Biochemist: The starting design is a 118-residue nanobody against large ribosomal subunit protein eL31.

The target sequence is: MPENNQKVEPKEEEVKIRELTINIRDKVLKAPLNRRAKKAIKSLRETIERIIKGKKVKISARLNEFVWSRGIKKPPTKISVKIIEKENEAYVDINK

The nanobody sequence is: QVQLQESGGGLVQAGGSLRLSCAASAAIFRNSIIGWYRQAPGKERAAAAAAFRDGSTWAADSVKGRFTISRDNAKNTVYLQMNSLKPEDTAVYYCAAGSGGGTEFRYWGQGTQVTVSS

Predicted starting complex, target first:
Amino acid sequence: MPENNQKVEPKEEEVKIRELTINIRDKVLKAPLNRRAKKAIKSLRETIERIIKGKKVKISARLNEFVWSRGIKKPPTKISVKIIEKENEAYVDINK
Amino acid sequence: QVQLQESGGGLVQAGGSLRLSCAASAAIFRNSIIGWYRQAPGKERAAAAAAFRDGSTWAADSVKGRFTISRDNAKNTVYLQMNSLKPEDTAVYYCAAGSGGGTEFRYWGQGTQVTVSS
């Protein structure tokens, strides 16, 4: 039977919106060639996490595909992004 | 001094529509994320929709599917089309602009009141 717990009505969420260009070249170049695309995603996530005070970062499928699109060895290292920062998480997409 | 100027607010019945306009200087329009924020009585100002410099848009979950933001490059104007309005949409709506690379919207309009009655 349903409990008498009422679901919380949707609240208007405070959202911060910004565009950034993020340079991860130094971090990517430290990785072996066969791991550079993976390092690029990790470095991008870590950099954004610092900017948004450690909130959980969700990278869009488009942004992930872009980072991997040049193969494992030569990922992009200067990436323009859009960030939609919510209370508990941030969504990050490529800014073409 | 750079300015944003809102217009189009008013009183509308629930289920109705309004279109807000935000006229901006050419420099702000070309160089900024332009967004619409709203503040209901007793609540913090919250982002409703934004138009990014690459032409893409975003809308808050509470208004997604009902509000559409667009840019008119010829008029340096951003529009917020608000459909299927609800009493919960009652707020002062502000146009705001911010440069890329920053965390703040630095330029704000004076606000326009939208009131949705049952």

How does it sit?

Structural biologist: Every structure and judgement about binding here comes from computation, not experiment. Numbering is sequential along each chain, with no antibody scheme. The nanobody lies against target strands, with its Ile33, Ala50, Phe52 and Trp58 gathered around target Ile17. Its Arg38, Arg53 and Asp54 form salt bridges with target Glu12, Glu19 and Lys82, respectively.

Biochemist: What does the binder mutation F52Y do?

Structural biologist: Phe52, in CDR2, rests against target Ile17, Glu19, Lys82 and Ile84. With tyrosine, the predicted effect is negative. The variant has no reliable placement, perhaps because the added hydroxyl lacks room.

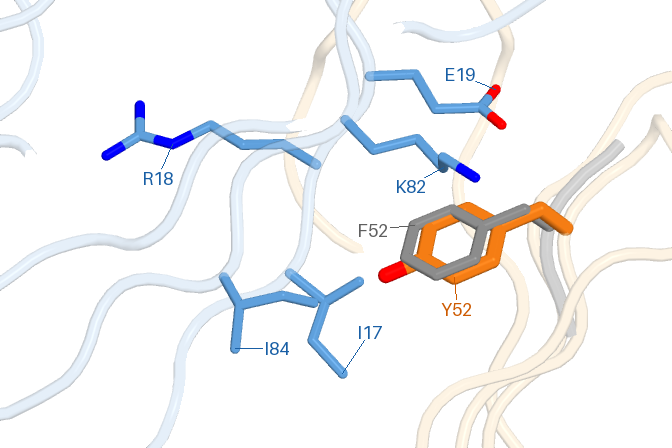
F52Y is overlaid on the earlier pose near target Ile17 and Lys82, with the old side chain gray, the new one orange and target residues blue. In every panel, a dashed line is a polar contact in that particular model; some don't hold up in repeat predictions, and the text doesn't count them.

Biochemist: And F52Q?

Structural biologist: This replaces the same ring with a polar amide. The variant is less likely to bind, by the model. Its position is uncertain; glutamine probably covers the target's two isoleucines poorly.

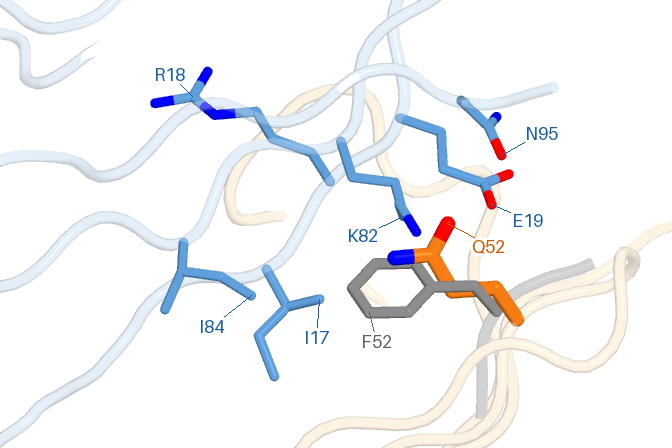
F52Q is overlaid on the earlier pose beside target Ile17 and Ile84.

Biochemist: What about I33Y+F52Y+D54E+G101A?

Structural biologist: Besides Phe52, this changes Ile33, which lies against target Ile17, Arg18 and Glu19; Asp54, paired with target Lys82; and Gly101, which grazes target Glu19 and Leu20. The modelled interface deteriorates, leaving no dependable pose. F52Y is unfavorable alone, but the others may contribute.

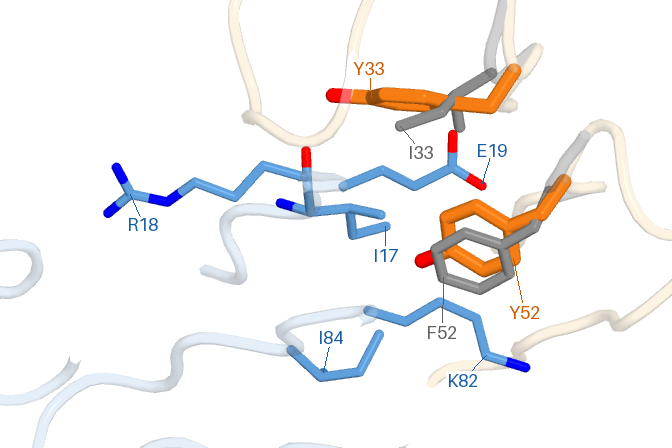
F52Y and I33Y appear on the earlier pose near target Ile17, Arg18 and Glu19.

Biochemist: How does R53N+D54H+G101I+T103W fare?

Structural biologist: Arg53 and Asp54 pair with target Glu19 and Lys82, Gly101 skims the surface, and Thr103 leans on target Arg18. The predicted effect is negative. No clear pose emerges, possibly because of lost salt bridges or added bulk in CDR3.

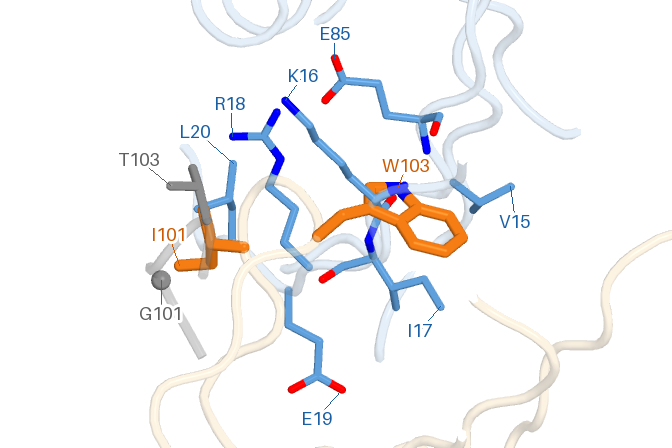
T103W and G101I appear on the earlier pose along target Val15 to Leu20.

Biochemist: And W58F?

Structural biologist: Trp58 covers target Val15, Ile17 and Ile84. By the model, phenylalanine makes binding less likely, so the starting design remains the current lead. The placement is unreliable; a smaller ring may cover too little of this hydrophobic patch.

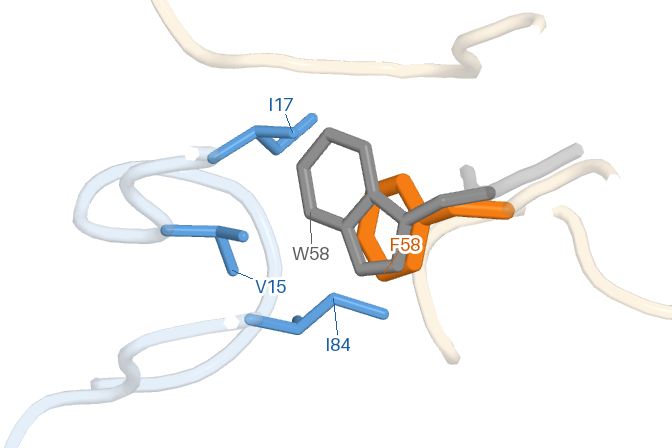
W58F is shown with target Val15, Ile17 and Ile84.

Biochemist: What happens with R53T?

Structural biologist: Arg53 lies against target Glu19, making a salt bridge and a backbone hydrogen bond. The modelled interface improves greatly, and this variant becomes the current lead. Thr53 gives up the salt bridge, keeps the packing and backbone bond, and adds hydrogen bonds to target Glu19 and Asn95. Binder Asp54 also settles against target Lys82. A short hydroxyl side chain apparently fits better here than a long, flexible, charged one.

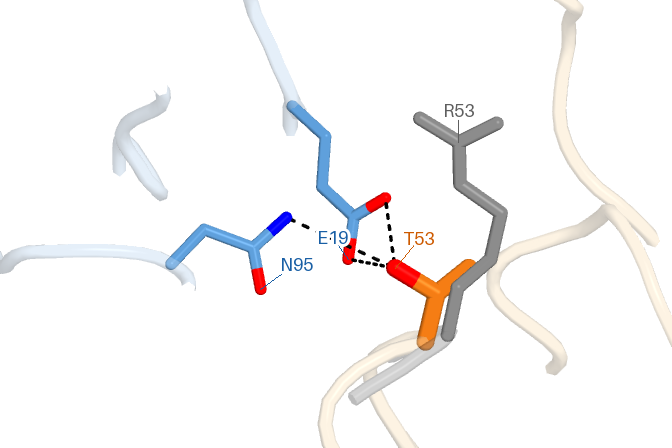
R53T is shown with target Glu19 and Asn95.

Biochemist: From there, what does T53I do?

Structural biologist: It replaces the threonine bonded to target Glu19 and Asn95. The predicted effect is strongly negative, with no trustworthy pose. Isoleucine is also branched but is larger and has no hydroxyl, suggesting that hydrogen bonding or small size matters.

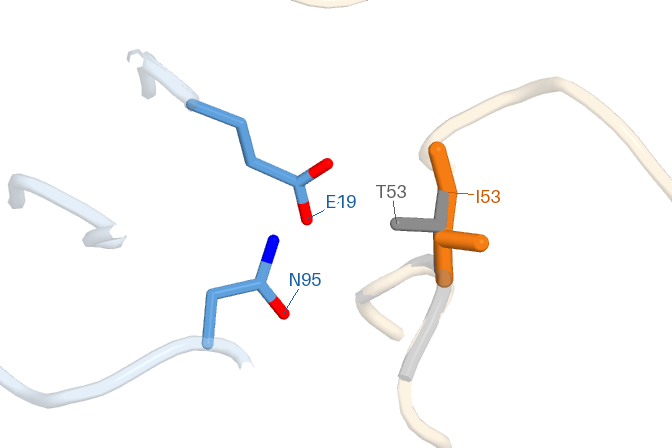
T53I is shown beside target Glu19 and Asn95.

Biochemist: And F52Q, with Thr53 present?

Structural biologist: Phe52 still contacts target Ile17, Glu19, Lys82 and Ile84. This variant is far less likely to bind, by the model, and cannot be placed reliably. Thr53 seems unable to compensate for the missing ring.

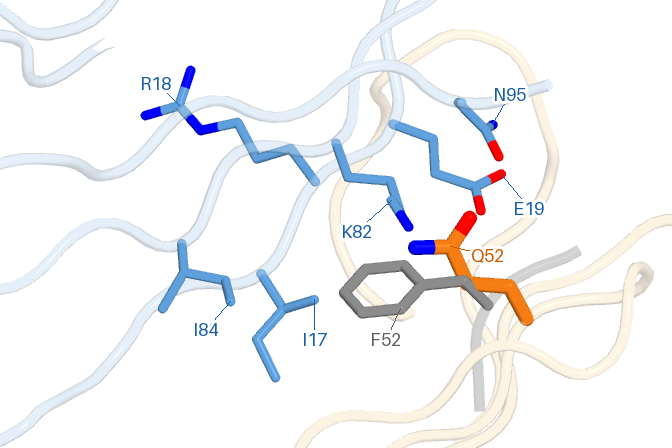
F52Q is overlaid on the earlier pose among target Ile17, Glu19, Lys82 and Ile84.

Biochemist: What about F52Y+T53H+G101S+G102P?

Structural biologist: Phe52 and Thr53 both meet target Glu19, which the two CDR3 glycines only brush. The modelled interface deteriorates sharply. The pose is unresolved; altered CDR2 contacts or a stiffer CDR3 could be responsible.

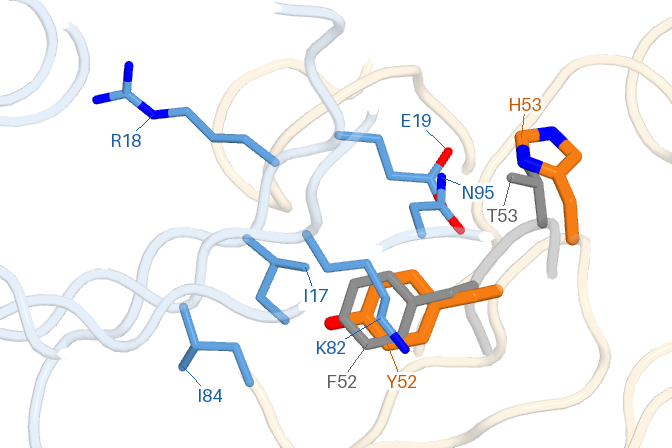
F52Y and T53H appear on the earlier pose near target Ile17, Glu19 and Asn95.

Biochemist: And A50I+F52W+G101T+T103S?

Structural biologist: Ala50 and Phe52 share target Ile17, Gly101 makes only glancing contact, and Thr103 has no steady partner in the current lead. Binding becomes much less likely, by the model. No convincing placement remains, perhaps because two enlarged side chains crowd target Ile17.

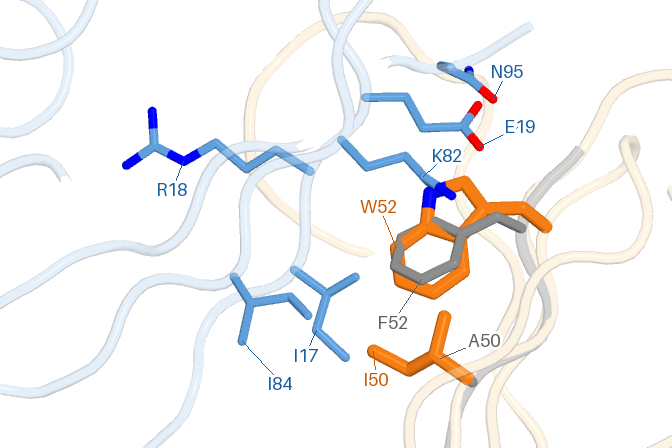
F52W and A50I appear on the earlier pose near target Ile17 and Ile84.

Biochemist: What does D54S do?

Structural biologist: Asp54 now touches target Lys82, Asn95 and Lys96, with a salt bridge to Lys82 and a hydrogen bond to the Lys96 backbone. The predicted effect is about neutral, so Asp54 stays. Ser54 touches target Asn95 and Lys96 and hydrogen-bonds to Asn95, which may offset the lost bonds.

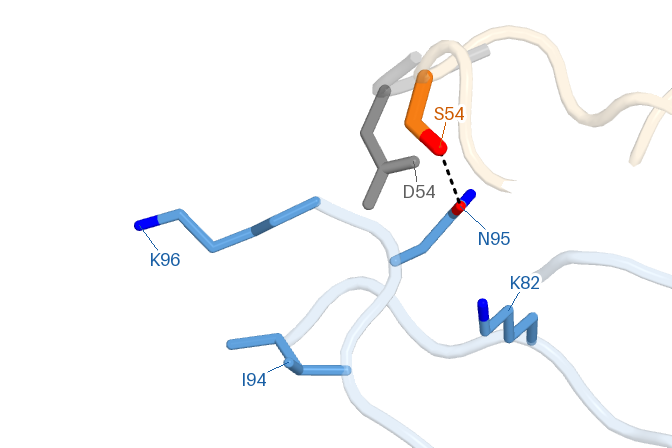
D54S is shown with target Lys82, Asn95 and Lys96.

Biochemist: And A50V?

Structural biologist: Ala50 sits against target Ile17. The modelled interface is essentially unchanged, and alanine is retained. Val50 keeps that contact, while binder Ile33 loses its own with Ile17 and binder Gly102 gains a backbone hydrogen bond with target Glu19. These shifts may cancel.

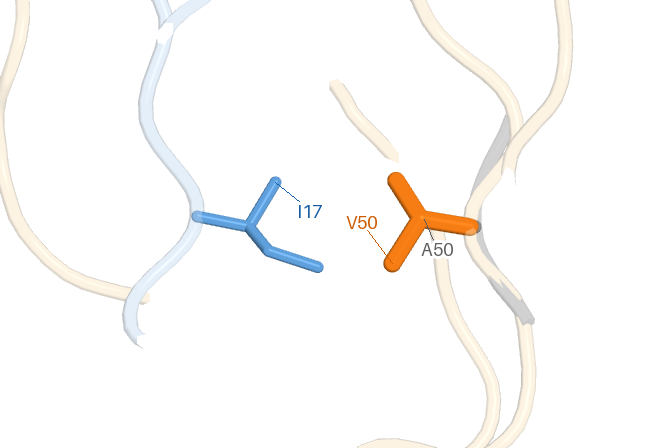
A50V is shown with target Ile17.

Biochemist: How about G102S?

Structural biologist: Gly102 lightly brushes target Arg18 and Glu19. The predicted effect is positive, making this the current lead. Ser102 itself only grazes target Ile17 and Arg18, but binder Asp61 gains a salt bridge with target Lys86, and binder Thr103 meets target Lys16. The benefit may be indirect, through the loop's shape.

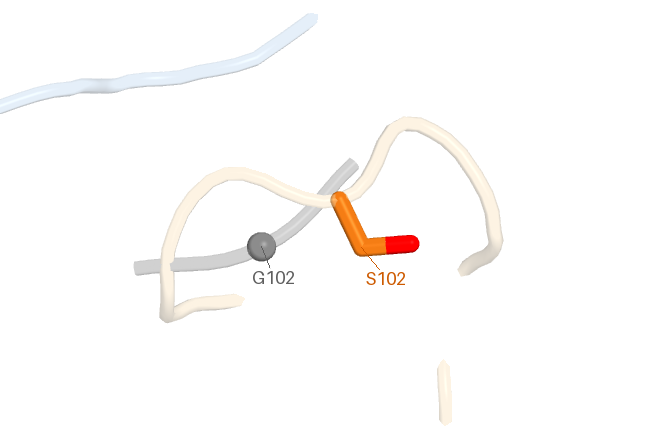
G102S is shown with no target residue close enough to draw.

Biochemist: What happens with I33V+F52A+T53Y+G101P?

Structural biologist: All four original residues contact target Glu19, Gly101 now through a backbone hydrogen bond, and Ile33 and Phe52 also cover target Ile17. The modelled interface deteriorates severely, with no settled pose. Plausible causes include reduced hydrophobic packing, bulk at position 53 and proline's missing backbone hydrogen.

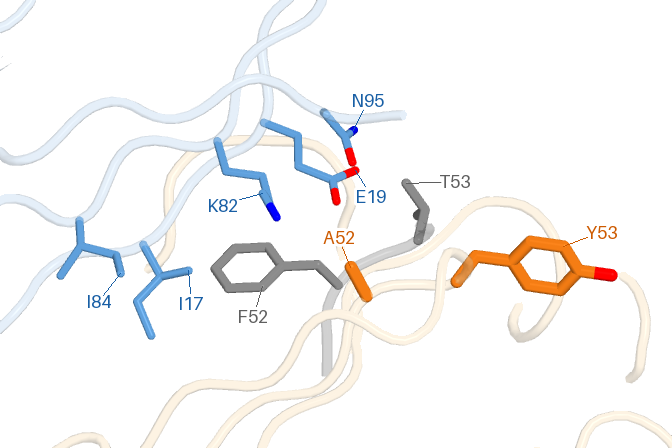
F52A and T53Y appear on the earlier pose near target Ile17, Glu19 and Asn95.

Biochemist: And A50G+F52L+T53I+G100Y?

Structural biologist: Ala50 and Phe52 touch target Ile17, Thr53 bonds to target Glu19 and Asn95, and Gly100 just reaches that glutamate. By the model, this variant is far less likely to bind. Its placement is uncertain. T53I alone is strongly unfavorable in an earlier lead and might suffice to explain this.

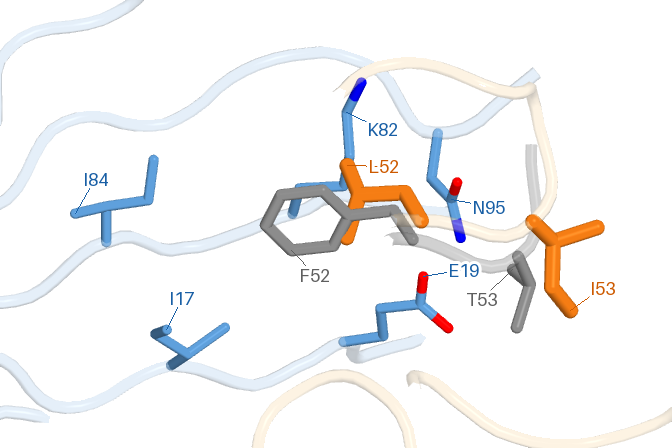
F52L and T53I appear on the earlier pose near target Glu19, Ile84 and Asn95.

Biochemist: What about W58Y?

Structural biologist: Trp58 still spans target Val15, Ile17 and Ile84. The predicted effect is strongly negative. Tyr58 keeps both isoleucines but loses Val15. Binder Thr53 also loses its bond to target Asn95, and binder Thr103 its contact with target Arg18. As with W58F, a single ring seems too small for the patch.

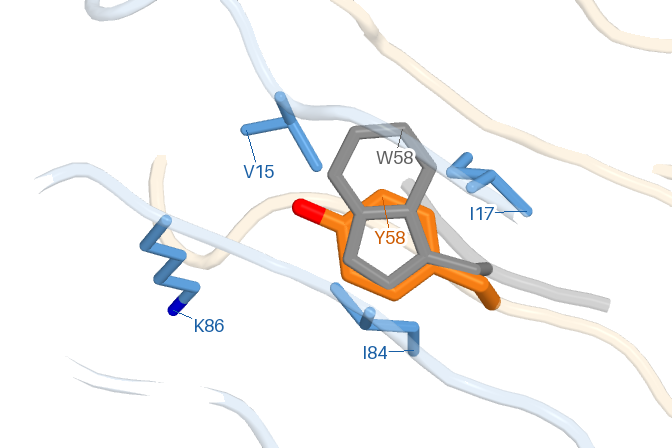
W58Y is shown with target Val15, Ile17 and Ile84.

Biochemist: And I34M+G98N+S102T+R106Q?

Structural biologist: Ile34 in CDR1, and Gly98 and Arg106 in CDR3, have no lasting target contact, while Ser102 skims target Ile17 and Arg18. The modelled interface improves, and all four mutations enter the current lead. Asn98 hydrogen-bonds to the backbone of target Ile17, Thr102 remains peripheral, and Met34 and Gln106 find no steady partner. Binder Gly101 loses its backbone bond with target Glu19. The Asn98 bond may help, but no variant isolates it.

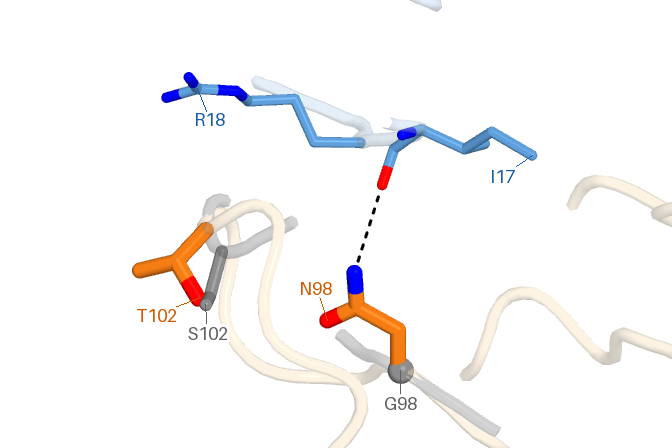
S102T and G98N are shown with target Ile17 and Arg18.

Biochemist: Which design is best overall?

Structural biologist: The one carrying I34M+R53T+G98N+G102T+R106Q. It has a confidently predicted interface and is far more likely to bind than the start, by the model.

Its sequence is: QVQLQESGGGLVQAGGSLRLSCAASAAIFRNSIMGWYRQAPGKERAAAAAAFTDGSTWAADSVKGRFTISRDNAKNTVYLQMNSLKPEDTAVYYCAANSGGTTEFQYWGQGTQVTVSS

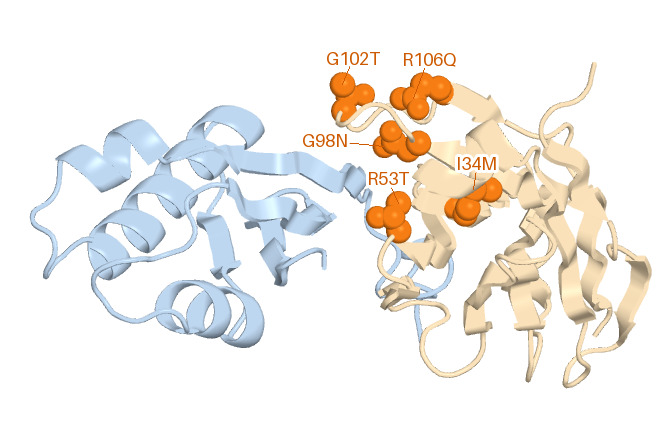
The whole final complex has the target pale blue, the binder pale orange and side chains that differ from the start as orange spheres.

Biochemist: What does this target want from a binder?

Structural biologist: The predictions favor hydrophobic cover for target Val15, Ile17 and Ile84, supplied by binder Phe52 and Trp58, with Ile33 and a small residue at position 50, alanine or valine, alongside. At binder position 53 they favor threonine, which hydrogen-bonds to target Glu19 and Asn95, while position 54 accepts aspartate or serine.

In CDR3, they favor serine over glycine at 102 and, as part of a group of mutations, Thr102 with Asn98 reaching the target backbone. They disfavor tyrosine or glutamine at 52, smaller rings at 58 and isoleucine at 53. Variants that change CDR2 and CDR3 together also fare poorly in the model, though the blame cannot be assigned to individual mutations.